Side-chain changes in a minibinder against a MIP18 family-like domain

The target is a MIP18 family-like domain-containing protein from Bacteroidota, possibly represented here by a single domain.

Target sequence: MNTIFDLAQRITKVEHPYIKNSLTNLGIVTDIDLEDDLVQLEFVWPFPNIPIREELIASIENVVNDLGFKLSFTERIMTPQEKNEFLVLEKSGWKGKPKA

Starting binder, a helical design of 78 residues: NRNLDALLDIVANVPGRREAWERVAALFGRMSDDEQGAVLAAIERGLEEVDRQPKTGETRELRKQLIFTLVPAMAVLN

Predicted complex (target, then binder):
């Protein structure tokens, strides 16, 4: 299997700790690219000052590092339309605080 | 691969990254198992071909489009 295929498979499986859905389906992680040994992607936050920001970043960084790549990322805040879609998914998938 | 061409057309023409993601995932998700497998194989061949070519603006853009198509497709399969 191509290493970018492995990366895509692994990143898309990373779930939110409190929502039954992946970070990619929630729109929190997007715009994934691989150039050489550097994974580039974007975190898109539903609101400023996300309390679990570092936890979410770490969950992706761990996957990327486990595959032998380095992570580079940018951050932005969701547009109103993106946030509305996120809130629908959050409501339908809220699972409380799961055990790690 | 006509299915891959349709997915790449979405990636190239839809300006919003989230909208492009959703449309790629939706179209790929409606494909049969055989069609999905053929698309993934076509992406792999496309990446191999691009990597054999000189790095130009065109080859780098196609590579980015192939990777952007791959990721939502894998999300569907997970």
């Amino acid at each position: 299997m191509n290493t970018i295929f492995d990366l895509a498979q692994r990143i898309t499986k990373v779930e939110h700790p409190y929502i039954k859905n992946s970070l990619t389906n929630l729109g929190i992680v997007t715009d994934i690219d691989l150039e050489d040994d550097l994974v580039q992607l974007e975190f898109v936050w539903p609101f400023p000052n996300i309390p679990i920001r570092e936890e979410l970043i770490a969950s992706i960084e761990n996957v990327v590092n486990d595959l032998g790549f380095k992570l580079s990322f940018t951050e932005r805040i969701m547009t109103p339309q993106e946030k509305n879609e996120f809130l629908v998914l959050e409501k339908s998938g809220w699972k409380g605080k799961p055990k790690a | 691969n006509r299915n891959l061409d349709a997915l790449l057309d979405i990636v190239a023409n839809v300006p919003g990254r989230r909208e492009a993601w959703e449309r790629v995932a939706a179209l790929f998700g409606r494909m049969s198992d055989d069609e999905q497998g053929a698309v993934l194989a076509a992406i792999e061949r496309g990446l191999e071909e691009v990597d054999r070519q000189p790095k130009t603006g065109e080859t780098r853009e196609l590579r980015k489009q192939l990777i952007f198509t791959l990721v939502p497709a894998m999300a569907v399969l997970n």

The site comprises the target's first helix, from I4 to K13, the stretch from S22 to E35, and part of a later helix around E85. All structures and binding changes come from a computational model assessing predicted interfaces, and none is measured. Each step alters the reference, the best design so far, which is initially the starting binder.

1. R17Y/E22N changes binder helix 2, where R17 forms a salt bridge with target D31 and E22 lies near the like-charged target E85. If it is applied, predicted binding falls sharply. The variant cannot be placed reliably on the target. Losing the salt bridge may outweigh any relief of repulsion, although the changes are not tested separately.

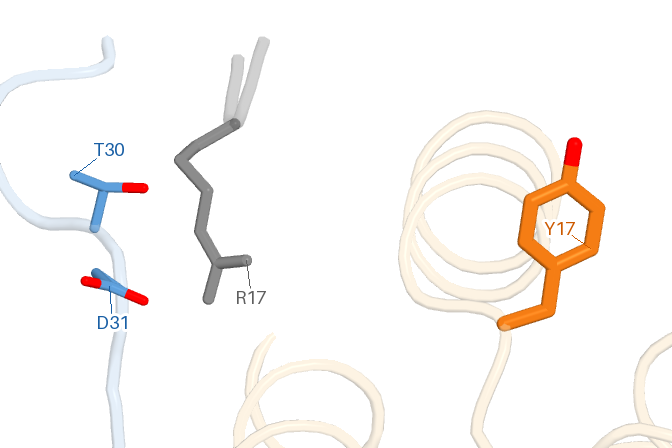
R17Y near target T30 and D31, with the variant laid onto the earlier pose, the old side chain gray, the new one orange and target residues blue. Dashes in these pictures mark polar contacts in a single prediction; the text goes by what most predictions agree on, which may be fewer bonds.

2. G16K/E44D replaces a loop glycine lacking stable target contact and a helix 3 glutamate resting against target F5. In the model, the pair pushes binding far downward. No dependable pose emerges. Aspartate, shorter and less suited to helices, may fail to reach the ring, but the lysine could also be responsible.

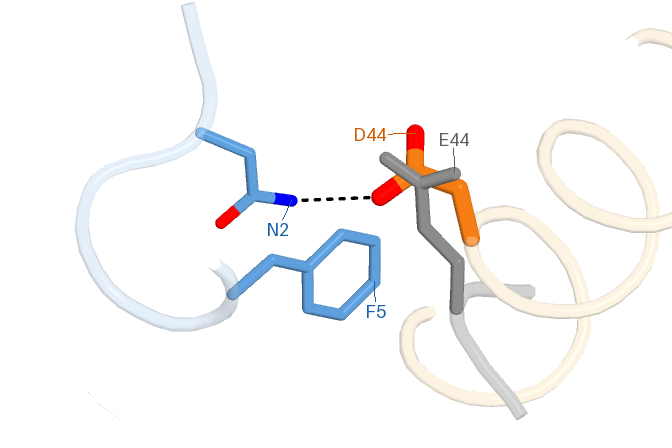
E44D beside target N2 and F5.

3. L40W/R60H alters a helix 3 leucine touching target F5 and a helix 4 arginine paired with target E35. It is expected to weaken binding greatly. W40 still meets F5 and H60 hydrogen-bonds to target D33, but the binder shifts, separating its L70 from F5 and its W21 from target T24. Added bulk and lost charge are both plausible causes.

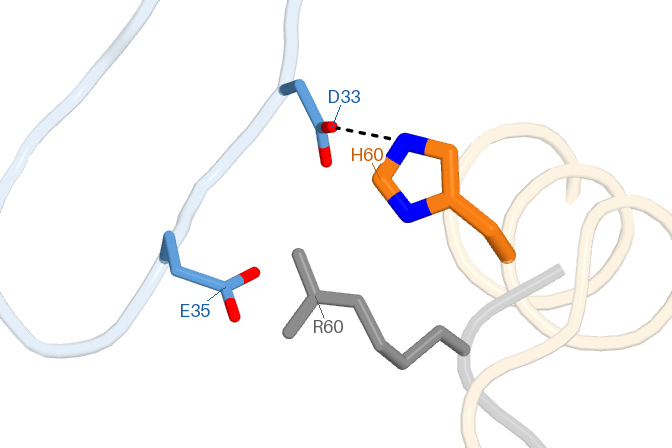
R60H beside target D33 and E35.

4. R18F/N78Y replaces binder R18, which bonds to target E85 and the L26 backbone, and the terminal N78, which hydrogen-bonds to target T12 and the Q9 backbone and touches K13. With both applied, modelled binding goes down. Neither ring finds a lasting contact and the pose moves, suggesting that these positions depend on polar bonds that the aromatics do not reproduce.

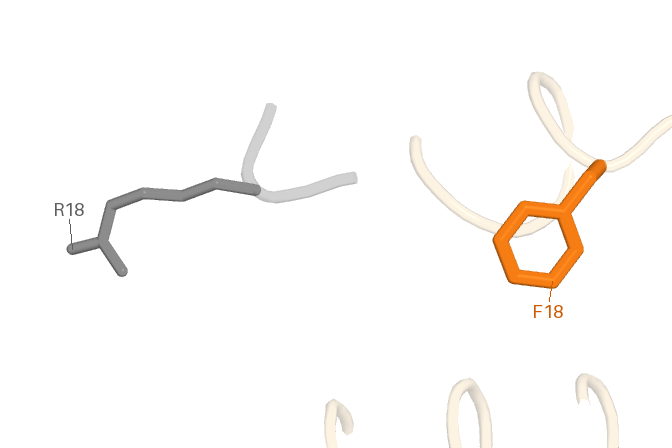
R18F, with the old binder laid onto the new pose and no target residue near enough to draw.

5. L70Q/M74L changes helix 4, where L70 lies against target I4, F5 and A8, and M74 against F5, A8 and Q9. Together they drive predicted binding steeply downward. The model finds no convincing placement. Glutamine is probably a poor match for this hydrophobic patch, and branched leucine may not fit where flexible methionine does.

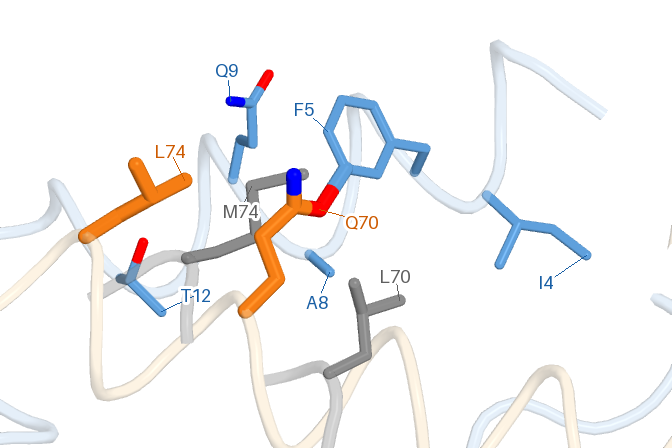
M74L and L70Q beside target I4, F5, A8, Q9 and T12.

6. E44D/L70R again changes the binder glutamate on target F5 and the leucine on target I4, F5 and A8. It is expected to weaken binding severely. The pose is once more unresolved. Burying a charge among nonpolar residues is likely costly, though E44D also appears in step 2 and may contribute.

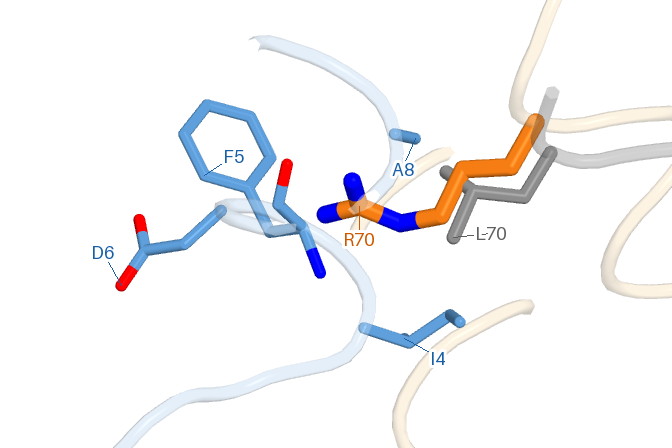
L70R beside target I4, F5, D6 and A8.

7. L40Q/L70S makes both binder leucines on target F5 polar, L70 being the one that also covers I4 and A8. If it is applied, computed binding drops. Both new residues touch F5, but S70 reaches neither I4 nor A8. Small serine may be easier to accommodate than glutamine or arginine while still covering less of the patch than leucine.

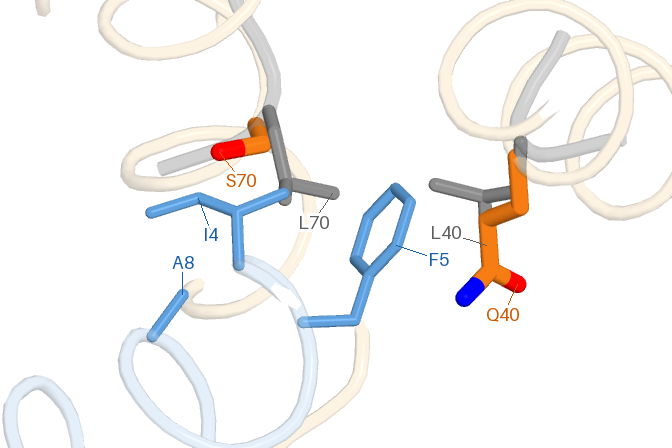
L70S and L40Q beside target I4, F5 and A8.

8. T69I/A75D changes helix 4, where T69 has no regular target contact and A75 touches target T12. The pair moves predicted binding upward and becomes the reference. D75 retains T12, reaches target N25 and hydrogen-bonds to target S22, so a carboxylate seems to suit this polar surface. I69 makes no lasting contact, but an indirect contribution remains possible.

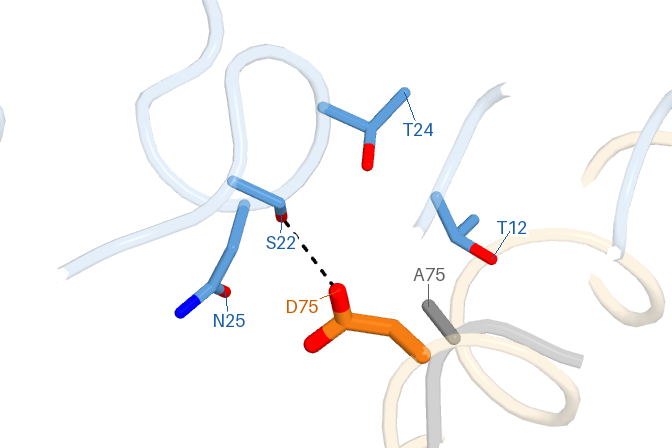
A75D beside target T12, S22, T24 and N25.

9. L47H/N78Q replaces a helix 3 leucine grazing target I4 and F5, and the asparagine bonded to target Q9 and T12. It is expected to weaken binding. H47 settles against I4, while Q78 keeps only its contact with target K13, and binder D75 leaves T12. The longer amide probably overshoots the hydrogen-bond geometry that asparagine satisfies.

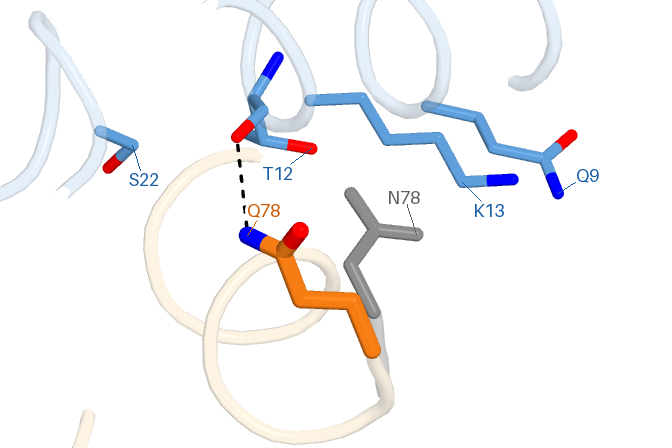
N78Q beside target Q9, T12, K13 and S22.

10. G16K/P72V changes a loop glycine and a helix 4 proline, neither in steady contact with the target. If it is applied, predicted binding rises sharply, and this variant becomes the reference. K16 reaches target Q81, binder R17 engages target T30 and the T24 backbone, and binder D75 hydrogen-bonds to target N25. V72 makes no stable contact, but removing proline may regularize the helix. Neither change is isolated, although lysine's tolerance here casts suspicion on E44D in step 2.

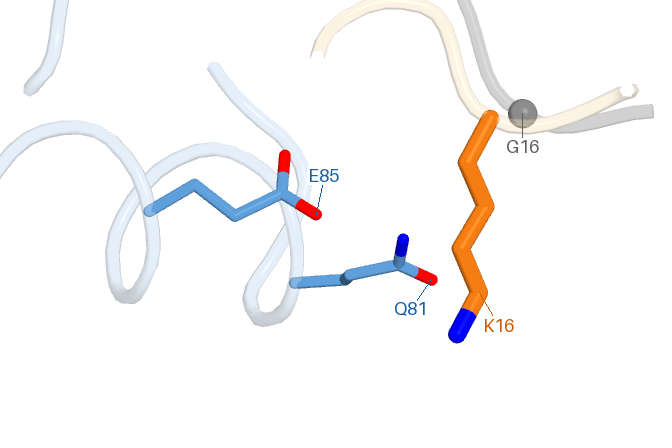
G16K beside target Q81 and E85.

11. E44Y/R63F replaces the glutamate on target F5 and a helix 4 arginine bonded to target D33 and the L34 backbone. In the model, it pushes binding downward. Y44 touches target N2 and F5, but F63 only brushes D33 and L34. The ring offers neither charge nor hydrogen-bond donors, a loss that binder R60, now paired with D33, apparently does not offset.

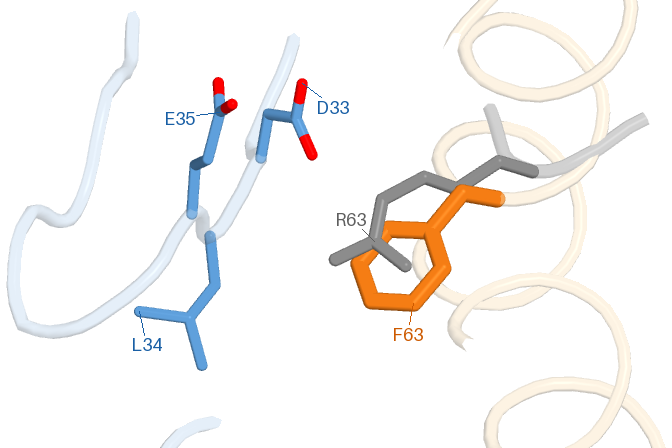
R63F beside target D33, L34 and E35.

12. E44V/K55Y changes the same glutamate on target F5 and a loop lysine that forms a salt bridge with target E35 in the reference. It is expected to reduce binding. V44 and binder I43 both lose F5, while Y55 lies against E35 without pairing charges. Thinner coverage of the ring and the missing salt bridge probably both matter.

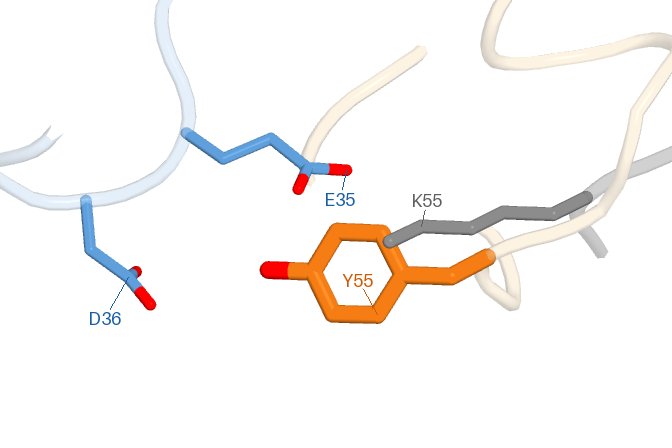
K55Y beside target E35 and D36.

13. V11A/W21F shrinks a helix 1 valine with no steady target contact and the helix 2 tryptophan lying on target T24 and N25. With both applied, modelled binding goes far down. F21 holds neither contact, and binder R17, R18 and D75 lose hydrogen bonds to that segment. The larger indole may organize these bonds, though A11 could also loosen the binder's fold.

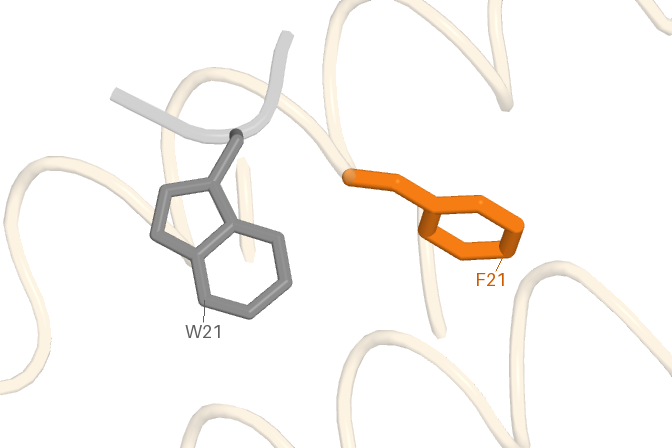
W21F, with the old binder laid onto the new pose and no target residue near enough to draw.

14. V71F/D75V alters binder V71, which touches target T24, and D75, which touches target T12 and hydrogen-bonds to S22 and N25. The combination sends predicted binding downward. F71 reaches target A8, I11 and I32, and V75 touches T12 and N25 but cannot form side-chain hydrogen bonds. Binder R17 also leaves T24 and T30. The added nonpolar contact seems not to repay these losses.

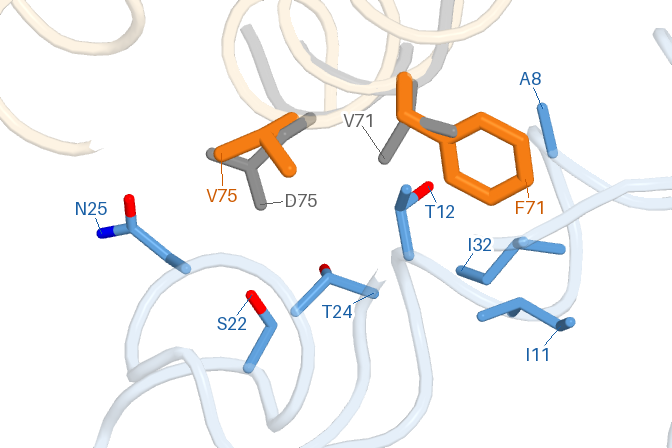
V71F and D75V beside target A8, I11, T12, S22, T24, N25 and I32.

15. R18S/D75H replaces the arginine that now hydrogen-bonds to target N25 and touches E85, along with the aspartate bonded to target S22 and N25. It is expected to weaken binding. S18 hydrogen-bonds to E85, and H75 rests on target T12 and N25 without bonding. Both positions give up their bonds to N25, which may explain the decline despite a new one from binder W21.

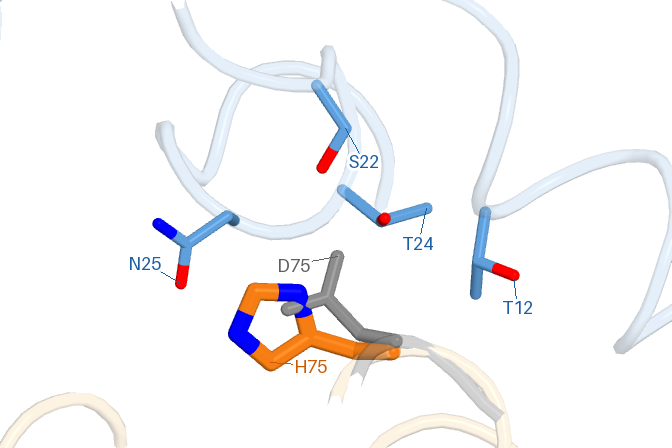
D75H beside target T12, S22, T24 and N25.

16. L40W/K55L changes the leucine on target F5 and the lysine paired with target E35. If it is applied, computed binding goes down. W40 keeps F5, L55 scarcely reaches E35, and binder R63 loses the target L34 backbone. Several salt bridges form elsewhere, so the contacts do not fully explain the result. As in step 3, tryptophan brings no evident advantage.

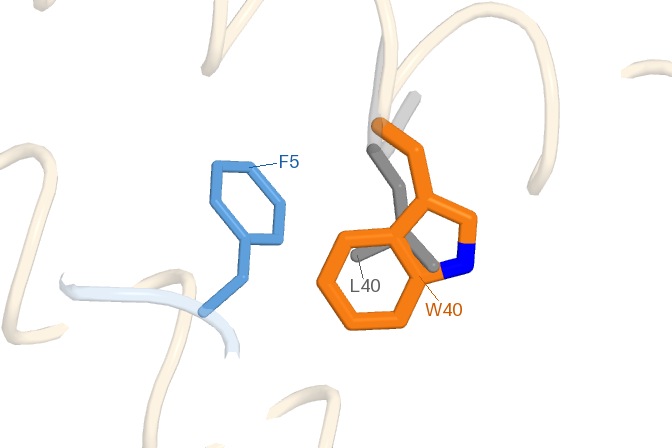
L40W beside target F5.

17. I43V/E44Q changes neighbouring helix 3 residues that both touch target F5. Predicted binding hardly moves, and the reference is retained. V43 and Q44 each preserve the contact. Glutamine has the reach of glutamate, suggesting that a suitable length and shape matter more than charge at position 44.

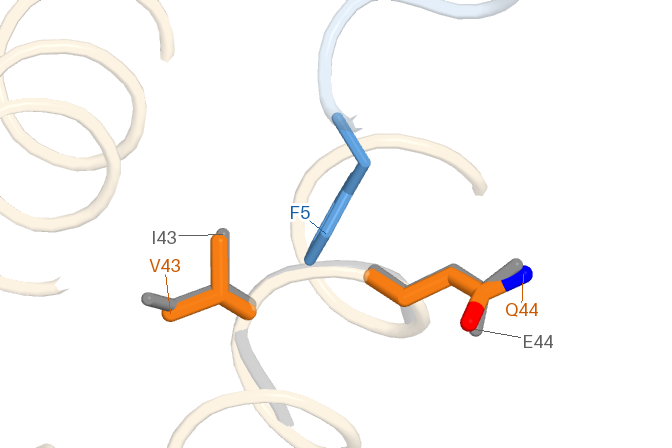
E44Q and I43V beside target F5.

18. R18Q/D75L again replaces the arginine on target N25 and E85 and the aspartate bonded to target S22 and N25. It is expected to weaken binding greatly. Q18 touches target E82 and E85, and L75 touches target T12, T24 and N25, but neither hydrogen-bonds. Binder R17 also loses the T24 backbone. As in step 15, mere contact appears a poor substitute for these bonds.

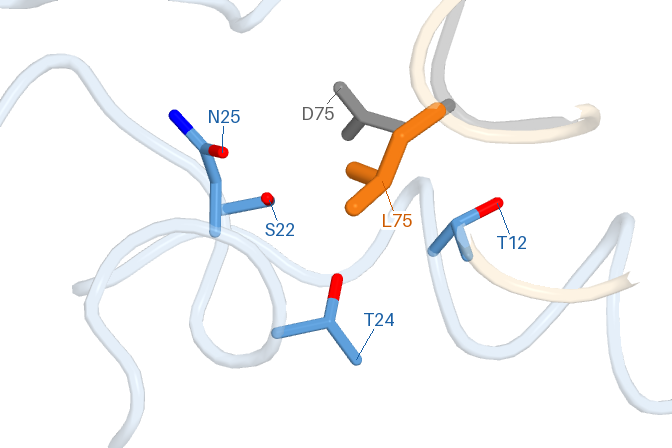
D75L beside target T12, S22, T24 and N25.

The best design overall is that of step 10, carrying G16K/T69I/P72V/A75D. Its interface is modelled with confidence, and its predicted binding is far stronger than that of the starting binder.

Final sequence: NRNLDALLDIVANVPKRREAWERVAALFGRMSDDEQGAVLAAIERGLEEVDRQPKTGETRELRKQLIFILVVAMDVLN

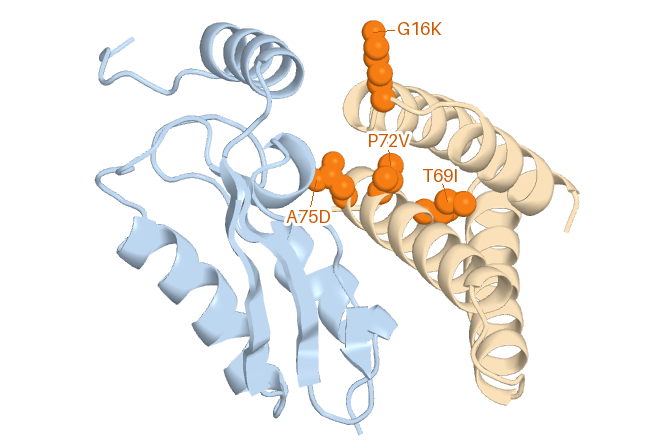
The whole final complex, with the target pale blue, the binder pale orange and side chains that differ from the start as orange spheres.

Since every step combines changes, preferences at single positions remain inferences. The predictions favor nonpolar cover for target I4, F5 and A8, supplied by binder L40, I67, L70 and M74, with isoleucine or valine at 43 and glutamate or glutamine at 44. Around target S22, T24 and N25, they favor hydrogen bonding from D75, R17 and R18, supported by the large ring of W21. Binder N78 suits target Q9 and T12, positive K55 and R63 complement target E35 and D33, and K16 reaches target Q81, in a design with no proline at 72. They disfavor polar or charged residues at 70, short ones at 44, tryptophan at 40, and replacements that give up the hydrogen bonds or salt bridges at 18, 55, 63, 75 and 78.